Client: What stands out at this site on the acyl carrier protein from Pseudoxanthomonas?

Consultant: A phenylalanine on a target loop, its ring surrounded by nanobody side chains. Nearby are acidic residues and a patch of aliphatic ones. Every structure and binding verdict here comes from computation rather than measurement.

Client: The target sequence is: MPQKQQIKEFILQNFLFSDDPSAVGDQDSLIQGGIIDSTGIHELVFFLEDAFKLQIAAEEMTPANFDTIQTVDAFVSRKLAVAV

The starting nanobody is: DVQLVESGGGLVQPGGSLRLSCAASGFTSSIASMGWFRQAPGKEREFIGAIDVKSGRLFYAVSVKGRFTISRDNSKNTLYLQMNSLRPEDTAVYYCAALVRNPERRRIKIYWGQGTLVTVSS

Predicted structure:
Amino acid sequence: MPQKQQIKEFILQNFLFSDDPSAVGDQDSLIQGGIIDSTGIHELVFFLEDAFKLQIAAEEMTPANFDTIQTVDAFVSRKLAVAV
Amino acid sequence: DVQLVESGGGLVQPGGSLRLSCAASGFTSSIASMGWFRQAPGKEREFIGAIDVKSGRLFYAVSVKGRFTISRDNSKNTLYLQMNSLRPEDTAVYYCAALVRNPERRRIKIYWGQGTLVTVSS
Repeated sequence: MPQKQQIKEFILQNFLFSDDPSAVGDQDSLIQGGIIDSTGIHELVFFLEDAFKLQIAAEEMTPANFDTIQTVDAFVSRKLAVAV
Repeated sequence: DVQLVESGGGLVQPGGSLRLSCAASGFTSSIASMGWFRQAPGKEREFIGAIDVKSGRLFYAVSVKGRFTISRDNSKNTLYLQMNSLRPEDTAVYYCAALVRNPERRRIKIYWGQGTLVTVSS
């Protein structure tokens, strides 16, 4: 499954309670609308660490990295590029 | 005015049942999904279950699956939570939530009710 599609499906099911891809756009803010709060960021991080075999530091858990599906996907790509 | 109003909370004995209602009003954009959350004193808010308004698909947390049932009145934007086999651990404030997408504004937003208290105690 493509990386962004996997991230989007997790967000749809766990934060939006939907299986409809049109329920959210890839550039829609998830944080400003209250969809993802601090607890939600931790839940998303646990998913990303497990799904992509990453380690995500507390200082990386920022709105800049997690505000949209597109920015989450870009963050995961950057982490994979530096992983051994 | 966008409003979610929960009702039906109260005191119930272990093993008992209770039905919660959530009436939604004042929404100018369509509701994509509706759900129930709860928060016990000193704990983080916990997802209980939800319904995708378009498909009717139901989602439940493992902790309540088989005991709680979500349903929705198609004509009234009213969400229900039937709680059976209640345990002291179900004691919490129960919140209704609605997820509303405005594609013209590239925004999805969650709205919360004020909550209704459920106490499960002898």

Would Asp52Arg hurt how this binder sticks to the target?

Consultant: Yes, it's predicted to hurt. Counting sequentially along each chain, Asp52 lies in the binder's CDR2, where it hydrogen-bonds to target Ser18 and the backbone of Asp19, despite the like charge nearby. Arginine might seem a better match, but the variant has no reliable pose. Its long side chain probably cannot reproduce those close bonds.

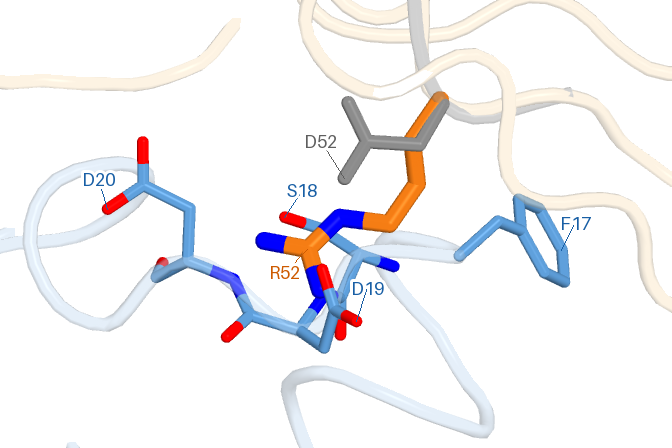
Asp52Arg laid onto the earlier pose near target Ser18 and Asp19, with the old side chain gray, the new one orange and target residues blue. Dashes in these pictures mark polar contacts in a single prediction; the text counts only contacts that most of the models share.

Client: Is Ile110Asn a gain, a loss or neutral for binding?

Consultant: Neutral, by prediction, so it isn't kept. Ile110 in CDR3 rests against target Gly34 and Ile35 and makes a backbone hydrogen bond with Gly33. Asparagine only grazes that surface. Binder Leu99 also loses target Ile35, while binder Ile108 picks up target Val24, which may partly compensate.

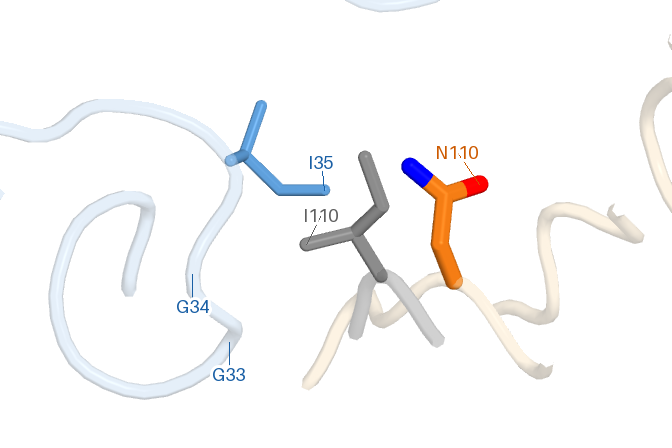
Ile110Asn beside target Gly33, Gly34 and Ile35.

Client: Does Arg101Trp with Ile108Leu improve or worsen binding?

Consultant: It's predicted to worsen it. In CDR3, Arg101 forms a salt bridge with target Asp28 and bonds to the Ser22 backbone, while binder Ile108 touches target Leu16 and Ile35. The variant cannot be placed with confidence. Losing the charge is a plausible cause, but this step doesn't separate the mutations.

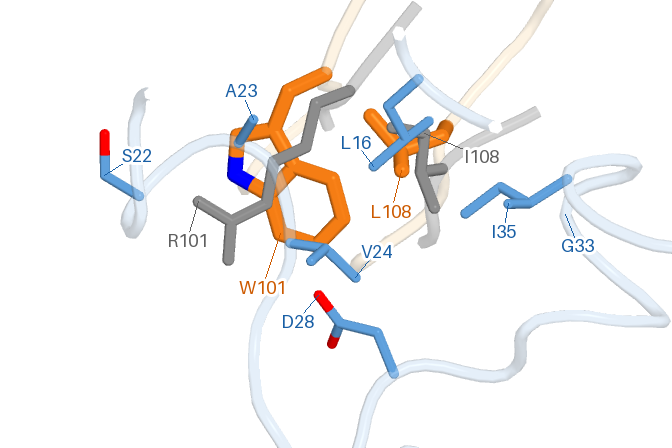
Arg101Trp and Ile108Leu among target Leu16, Ser22, Asp28 and Ile35.

Client: Would Asp52Thr together with Ile108Val hurt?

Consultant: No, the prediction shows no real effect, and neither is adopted here. Threonine gives up the bonds to target Ser18 and Asp19, and valine trades target Leu16 and Ile35 for Val24. Binder Phe59 gains contact with target Asp19, but other contacts go, including a salt bridge to target Asp20. The contacts don't explain why the result holds level.

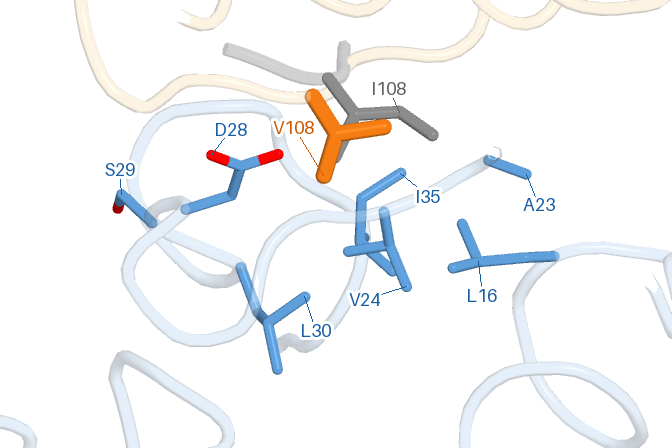
Ile108Val near target Leu16, Val24 and Ile35.

Client: How would you label Ser33Val plus Phe59Tyr: gain, loss or neutral?

Consultant: A predicted loss. Ser33 in CDR1 hydrogen-bonds to the backbone of target Leu16, and Phe59 in CDR2 lies against target Phe17 and Ser18. The pair removes a bonding hydroxyl and adds another on a packing ring. No dependable pose emerges, and either change could be responsible.

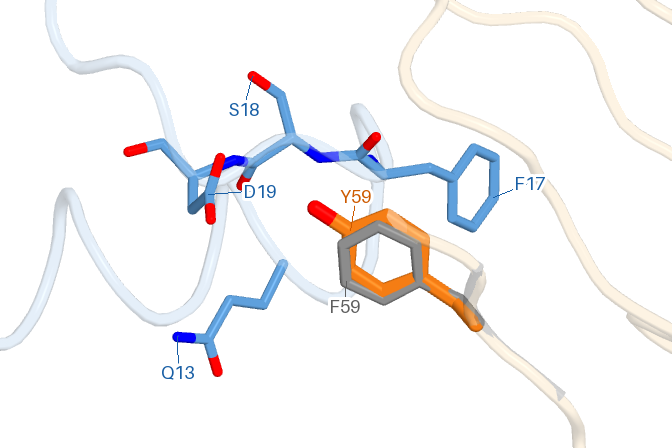
Phe59Tyr overlaid on the earlier pose by target Phe17, Ser18 and Asp19.

Client: Can you tell me whether Ser33Tyr alone improves or worsens binding?

Consultant: It's expected to worsen it. Tyrosine keeps a hydroxyl, but probably carries it too far out to replace serine's bond to target Leu16. With no trustworthy pose, that remains an inference.

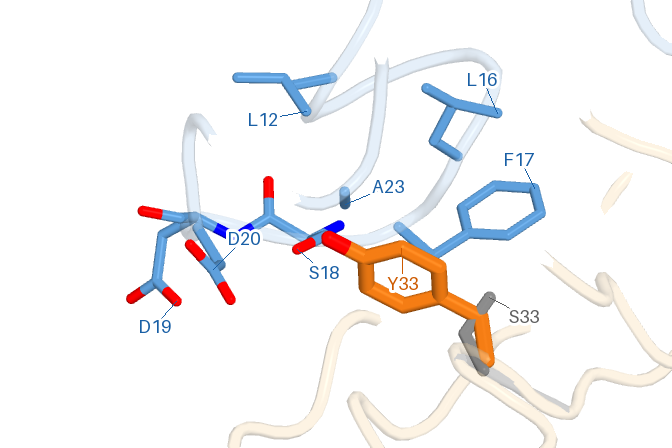
Ser33Tyr set on the earlier pose near target Leu16, Phe17 and Ser18.

Client: Would Arg57Asp weaken the binder's hold?

Consultant: Yes, that's the prediction. Arg57 in CDR2 forms a salt bridge with target Asp19, and the variant finds no convincing placement. Reversing the charge likely turns attraction into repulsion at this acidic loop.

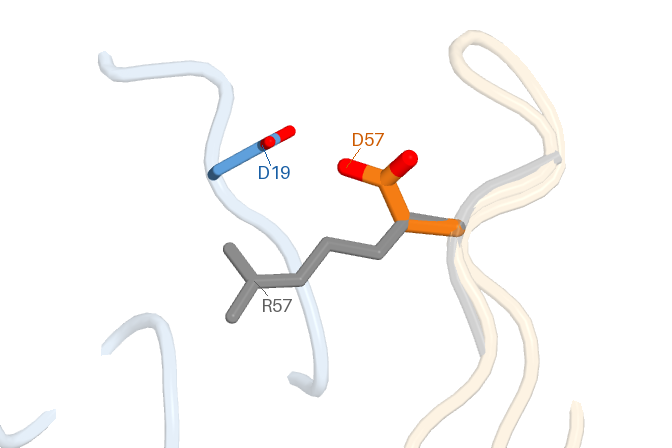
Arg57Asp placed on the earlier pose opposite target Asp19.

Client: Gain, loss or neutral for Asp52Met?

Consultant: A computed loss. Methionine removes the like charge beside target Asp19, but it is longer and cannot replace aspartate's hydrogen bonds to that loop. Its pose is uncertain, and relieving the repulsion is apparently not enough.

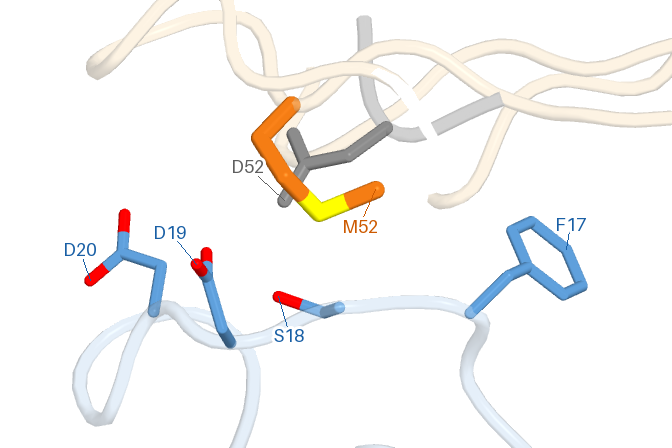
Asp52Met alongside target Ser18, Asp19 and Asp20.

Client: Does Ser33Met improve or worsen binding to the target?

Consultant: It worsens modelled binding, so the starting sequence remains the working design. Methionine is flexible, yet it adds bulk and lacks the hydroxyl that reaches the backbone of target Leu16. Again no clear arrangement emerges.

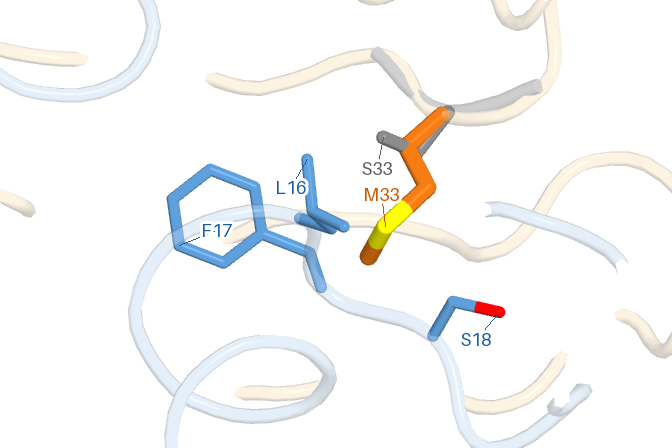
Ser33Met superimposed on the earlier pose by target Leu16 and Phe17.

Client: Would Leu99Ile hurt binding?

Consultant: No, it's predicted to help a great deal, and it enters the working design. Leu99 in CDR3 contacts target Leu16 and Ile35. Isoleucine keeps both and also reaches target Phe17, while binder Ile108 gains target Val24. The two side chains are the same size, so branching closer to the backbone probably fits this hydrophobic patch better.

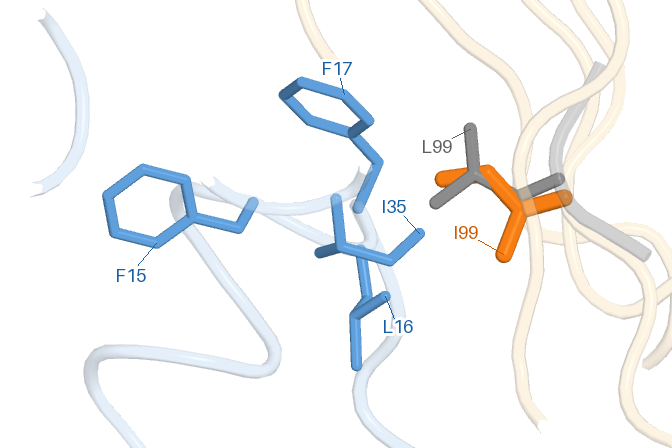
Leu99Ile among target Leu16, Phe17 and Ile35.

Client: Which label does Ser33Trp get?

Consultant: A large predicted loss. In the working design, Ser33 touches target Phe17 as well as bonding to the Leu16 backbone. Tryptophan leaves no credible pose. Every replacement tried here is bigger than serine, which suggests that space is tight.

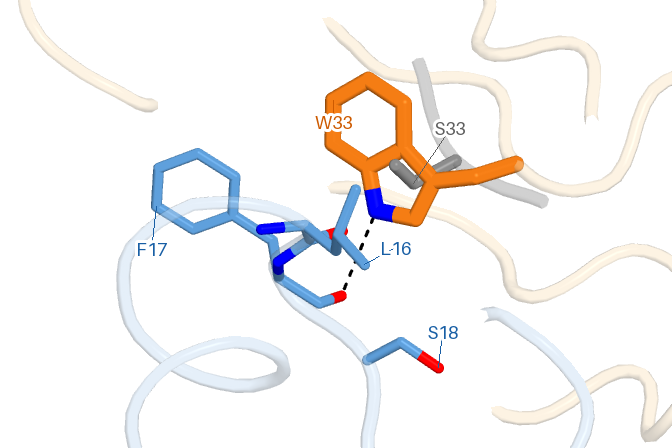
Ser33Trp next to target Leu16, Phe17 and Ser18.

Client: Does Asp52Gly improve or worsen things?

Consultant: It worsens predicted binding. Glycine merely brushes target Phe17 and loses the bonds to Ser18 and Asp19, although binder Ser55 gains one to target Asp19. Threonine loses those bonds too in its neutral pairing, so the empty space or added flexibility of glycine may also matter.

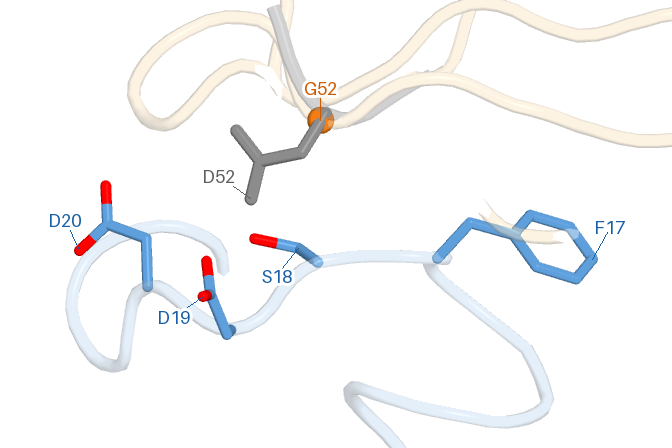
Asp52Gly by target Phe17, Ser18 and Asp19.

Client: Would Ile108Phe hurt how it sticks?

Consultant: Yes, it's predicted to hurt badly. The ring keeps isoleucine's contacts with target Leu16, Val24 and Ile35 and adds Asp28, and new hydrogen bonds appear elsewhere. But binder Arg57 loses its salt bridge to target Asp19, and target Gly33 loses its packing with binder Lys109 and its backbone bond to binder Ile110. The extra bulk may shift the binder out of position.

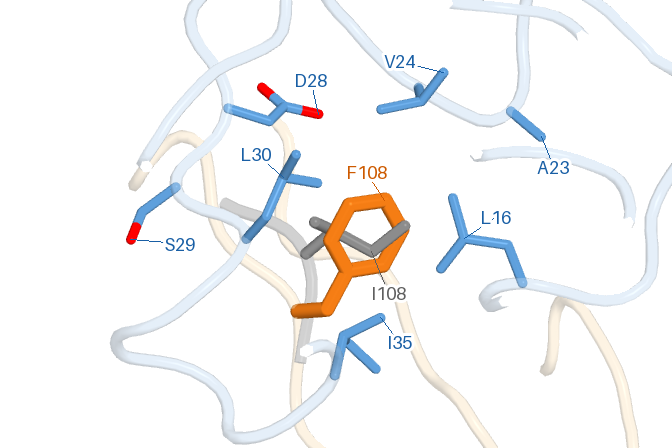
Ile108Phe amid target Leu16, Val24, Asp28 and Ile35.

Client: Is Arg107Ile a gain, a loss or neutral?

Consultant: A predicted gain, and it joins Leu99Ile in the working design. Arg107 in CDR3 hardly reaches target Asp28, whereas isoleucine settles against target Gln32 and Gly33. Binder Arg106 and Ile108 gain backbone bonds with target Ser29, and Ile108 also meets target Leu30, though binder Arg101 loses target Ala23. A beta-branched residue may favor the extended backbone that such pairing needs.

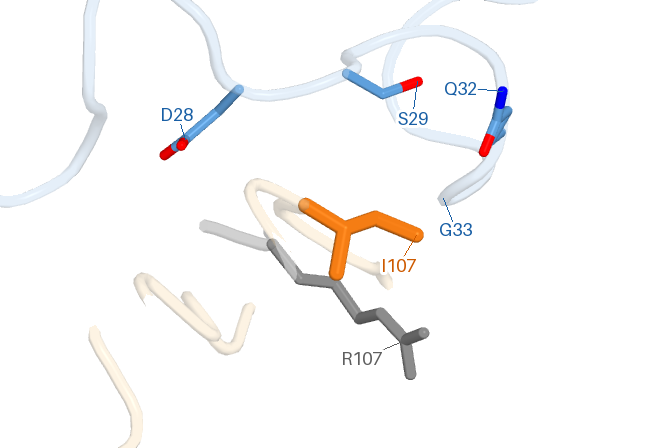
Arg107Ile near target Asp28, Ser29, Gln32 and Gly33.

Client: Can you tell me whether Lys54Arg with Ile108Val improves or worsens binding?

Consultant: It's predicted to improve it, and both carry forward. In CDR2, arginine keeps lysine's salt bridge to target Asp20, packs against that residue and adds a hydrogen bond to target Ser22. Valine exchanges target Leu16 for Asp28 and retains its other contacts. Binder Arg101 regains target Ala23, while binder Arg106 loses packing with target Gln27. Arginine's broader bonding group may help, but no step isolates either mutation.

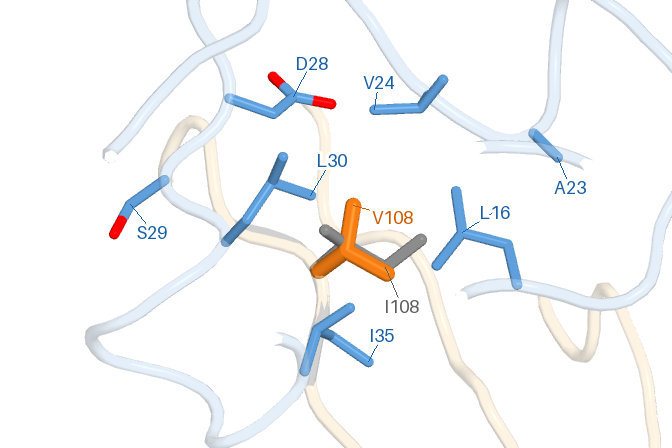
Ile108Val surrounded by target Val24, Asp28, Ser29, Leu30 and Ile35.

Client: Would Arg101Thr hurt?

Consultant: Yes, a large drop is predicted, so arginine stays. Threonine retains only the contact with target Ala23, giving up the Asp28 salt bridge, the Ser22 backbone bond and the packing on Val24. Binder Arg54 and Val108 lose some packing too. The position seems to need both reach and positive charge, which also fits the earlier tryptophan variant.

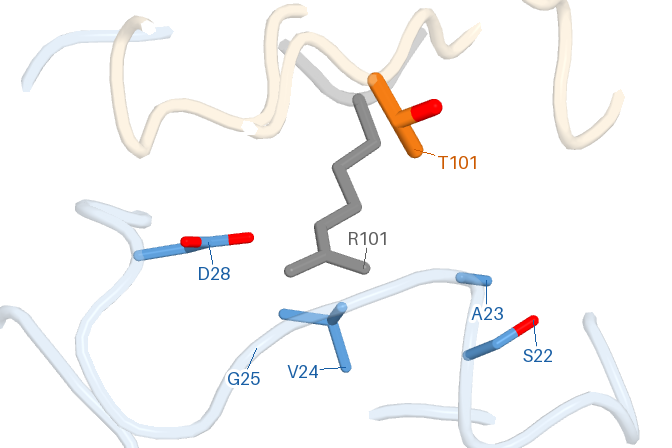
Arg101Thr facing target Ser22, Ala23, Val24 and Asp28.

Client: Which design comes out best overall?

Consultant: The one carrying Lys54Arg, Leu99Ile, Arg107Ile and Ile108Val. It is predicted to bind far better than the start, with a confidently modelled interface. Its sequence is: DVQLVESGGGLVQPGGSLRLSCAASGFTSSIASMGWFRQAPGKEREFIGAIDVRSGRLFYAVSVKGRFTISRDNSKNTLYLQMNSLRPEDTAVYYCAAIVRNPERRIVKIYWGQGTLVTVSS

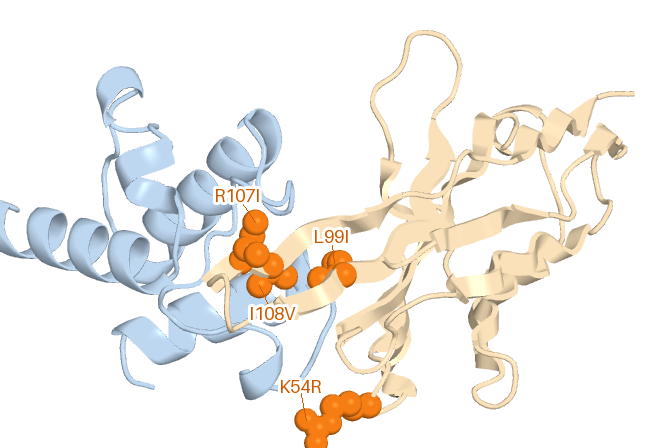
The whole final complex, with the target pale blue, the binder pale orange and side chains that differ from the start as orange spheres.

Client: So what does this target want from a binder?

Consultant: The predictions favor closely fitted hydrophobic side chains around target Leu16, Phe17 and Ile35. Binder Ile99 touches each of them, while binder Phe47, Ala50 and Phe59 enclose the target's ring. Beside them, a small serine at binder position 33 bonds to the target backbone.

Around that core they favor long, positive side chains: binder Arg54, Arg57 and Arg101 pair with target Asp20, Asp19 and Asp28, respectively. Binder position 52 is the exception, where a short polar residue is preferred even beside an acidic loop. Along CDR3, the branched Ile107, Val108 and Ile110 cover the target stretch from Asp28 to Ile35, with backbone bonds to target Ser29 and Gly33, although binder position 110 tolerates asparagine.

In the binder, the predictions argue against bulk at 33, long side chains or glycine at 52, a negative charge at 57, a short neutral residue at 101 and phenylalanine at 108.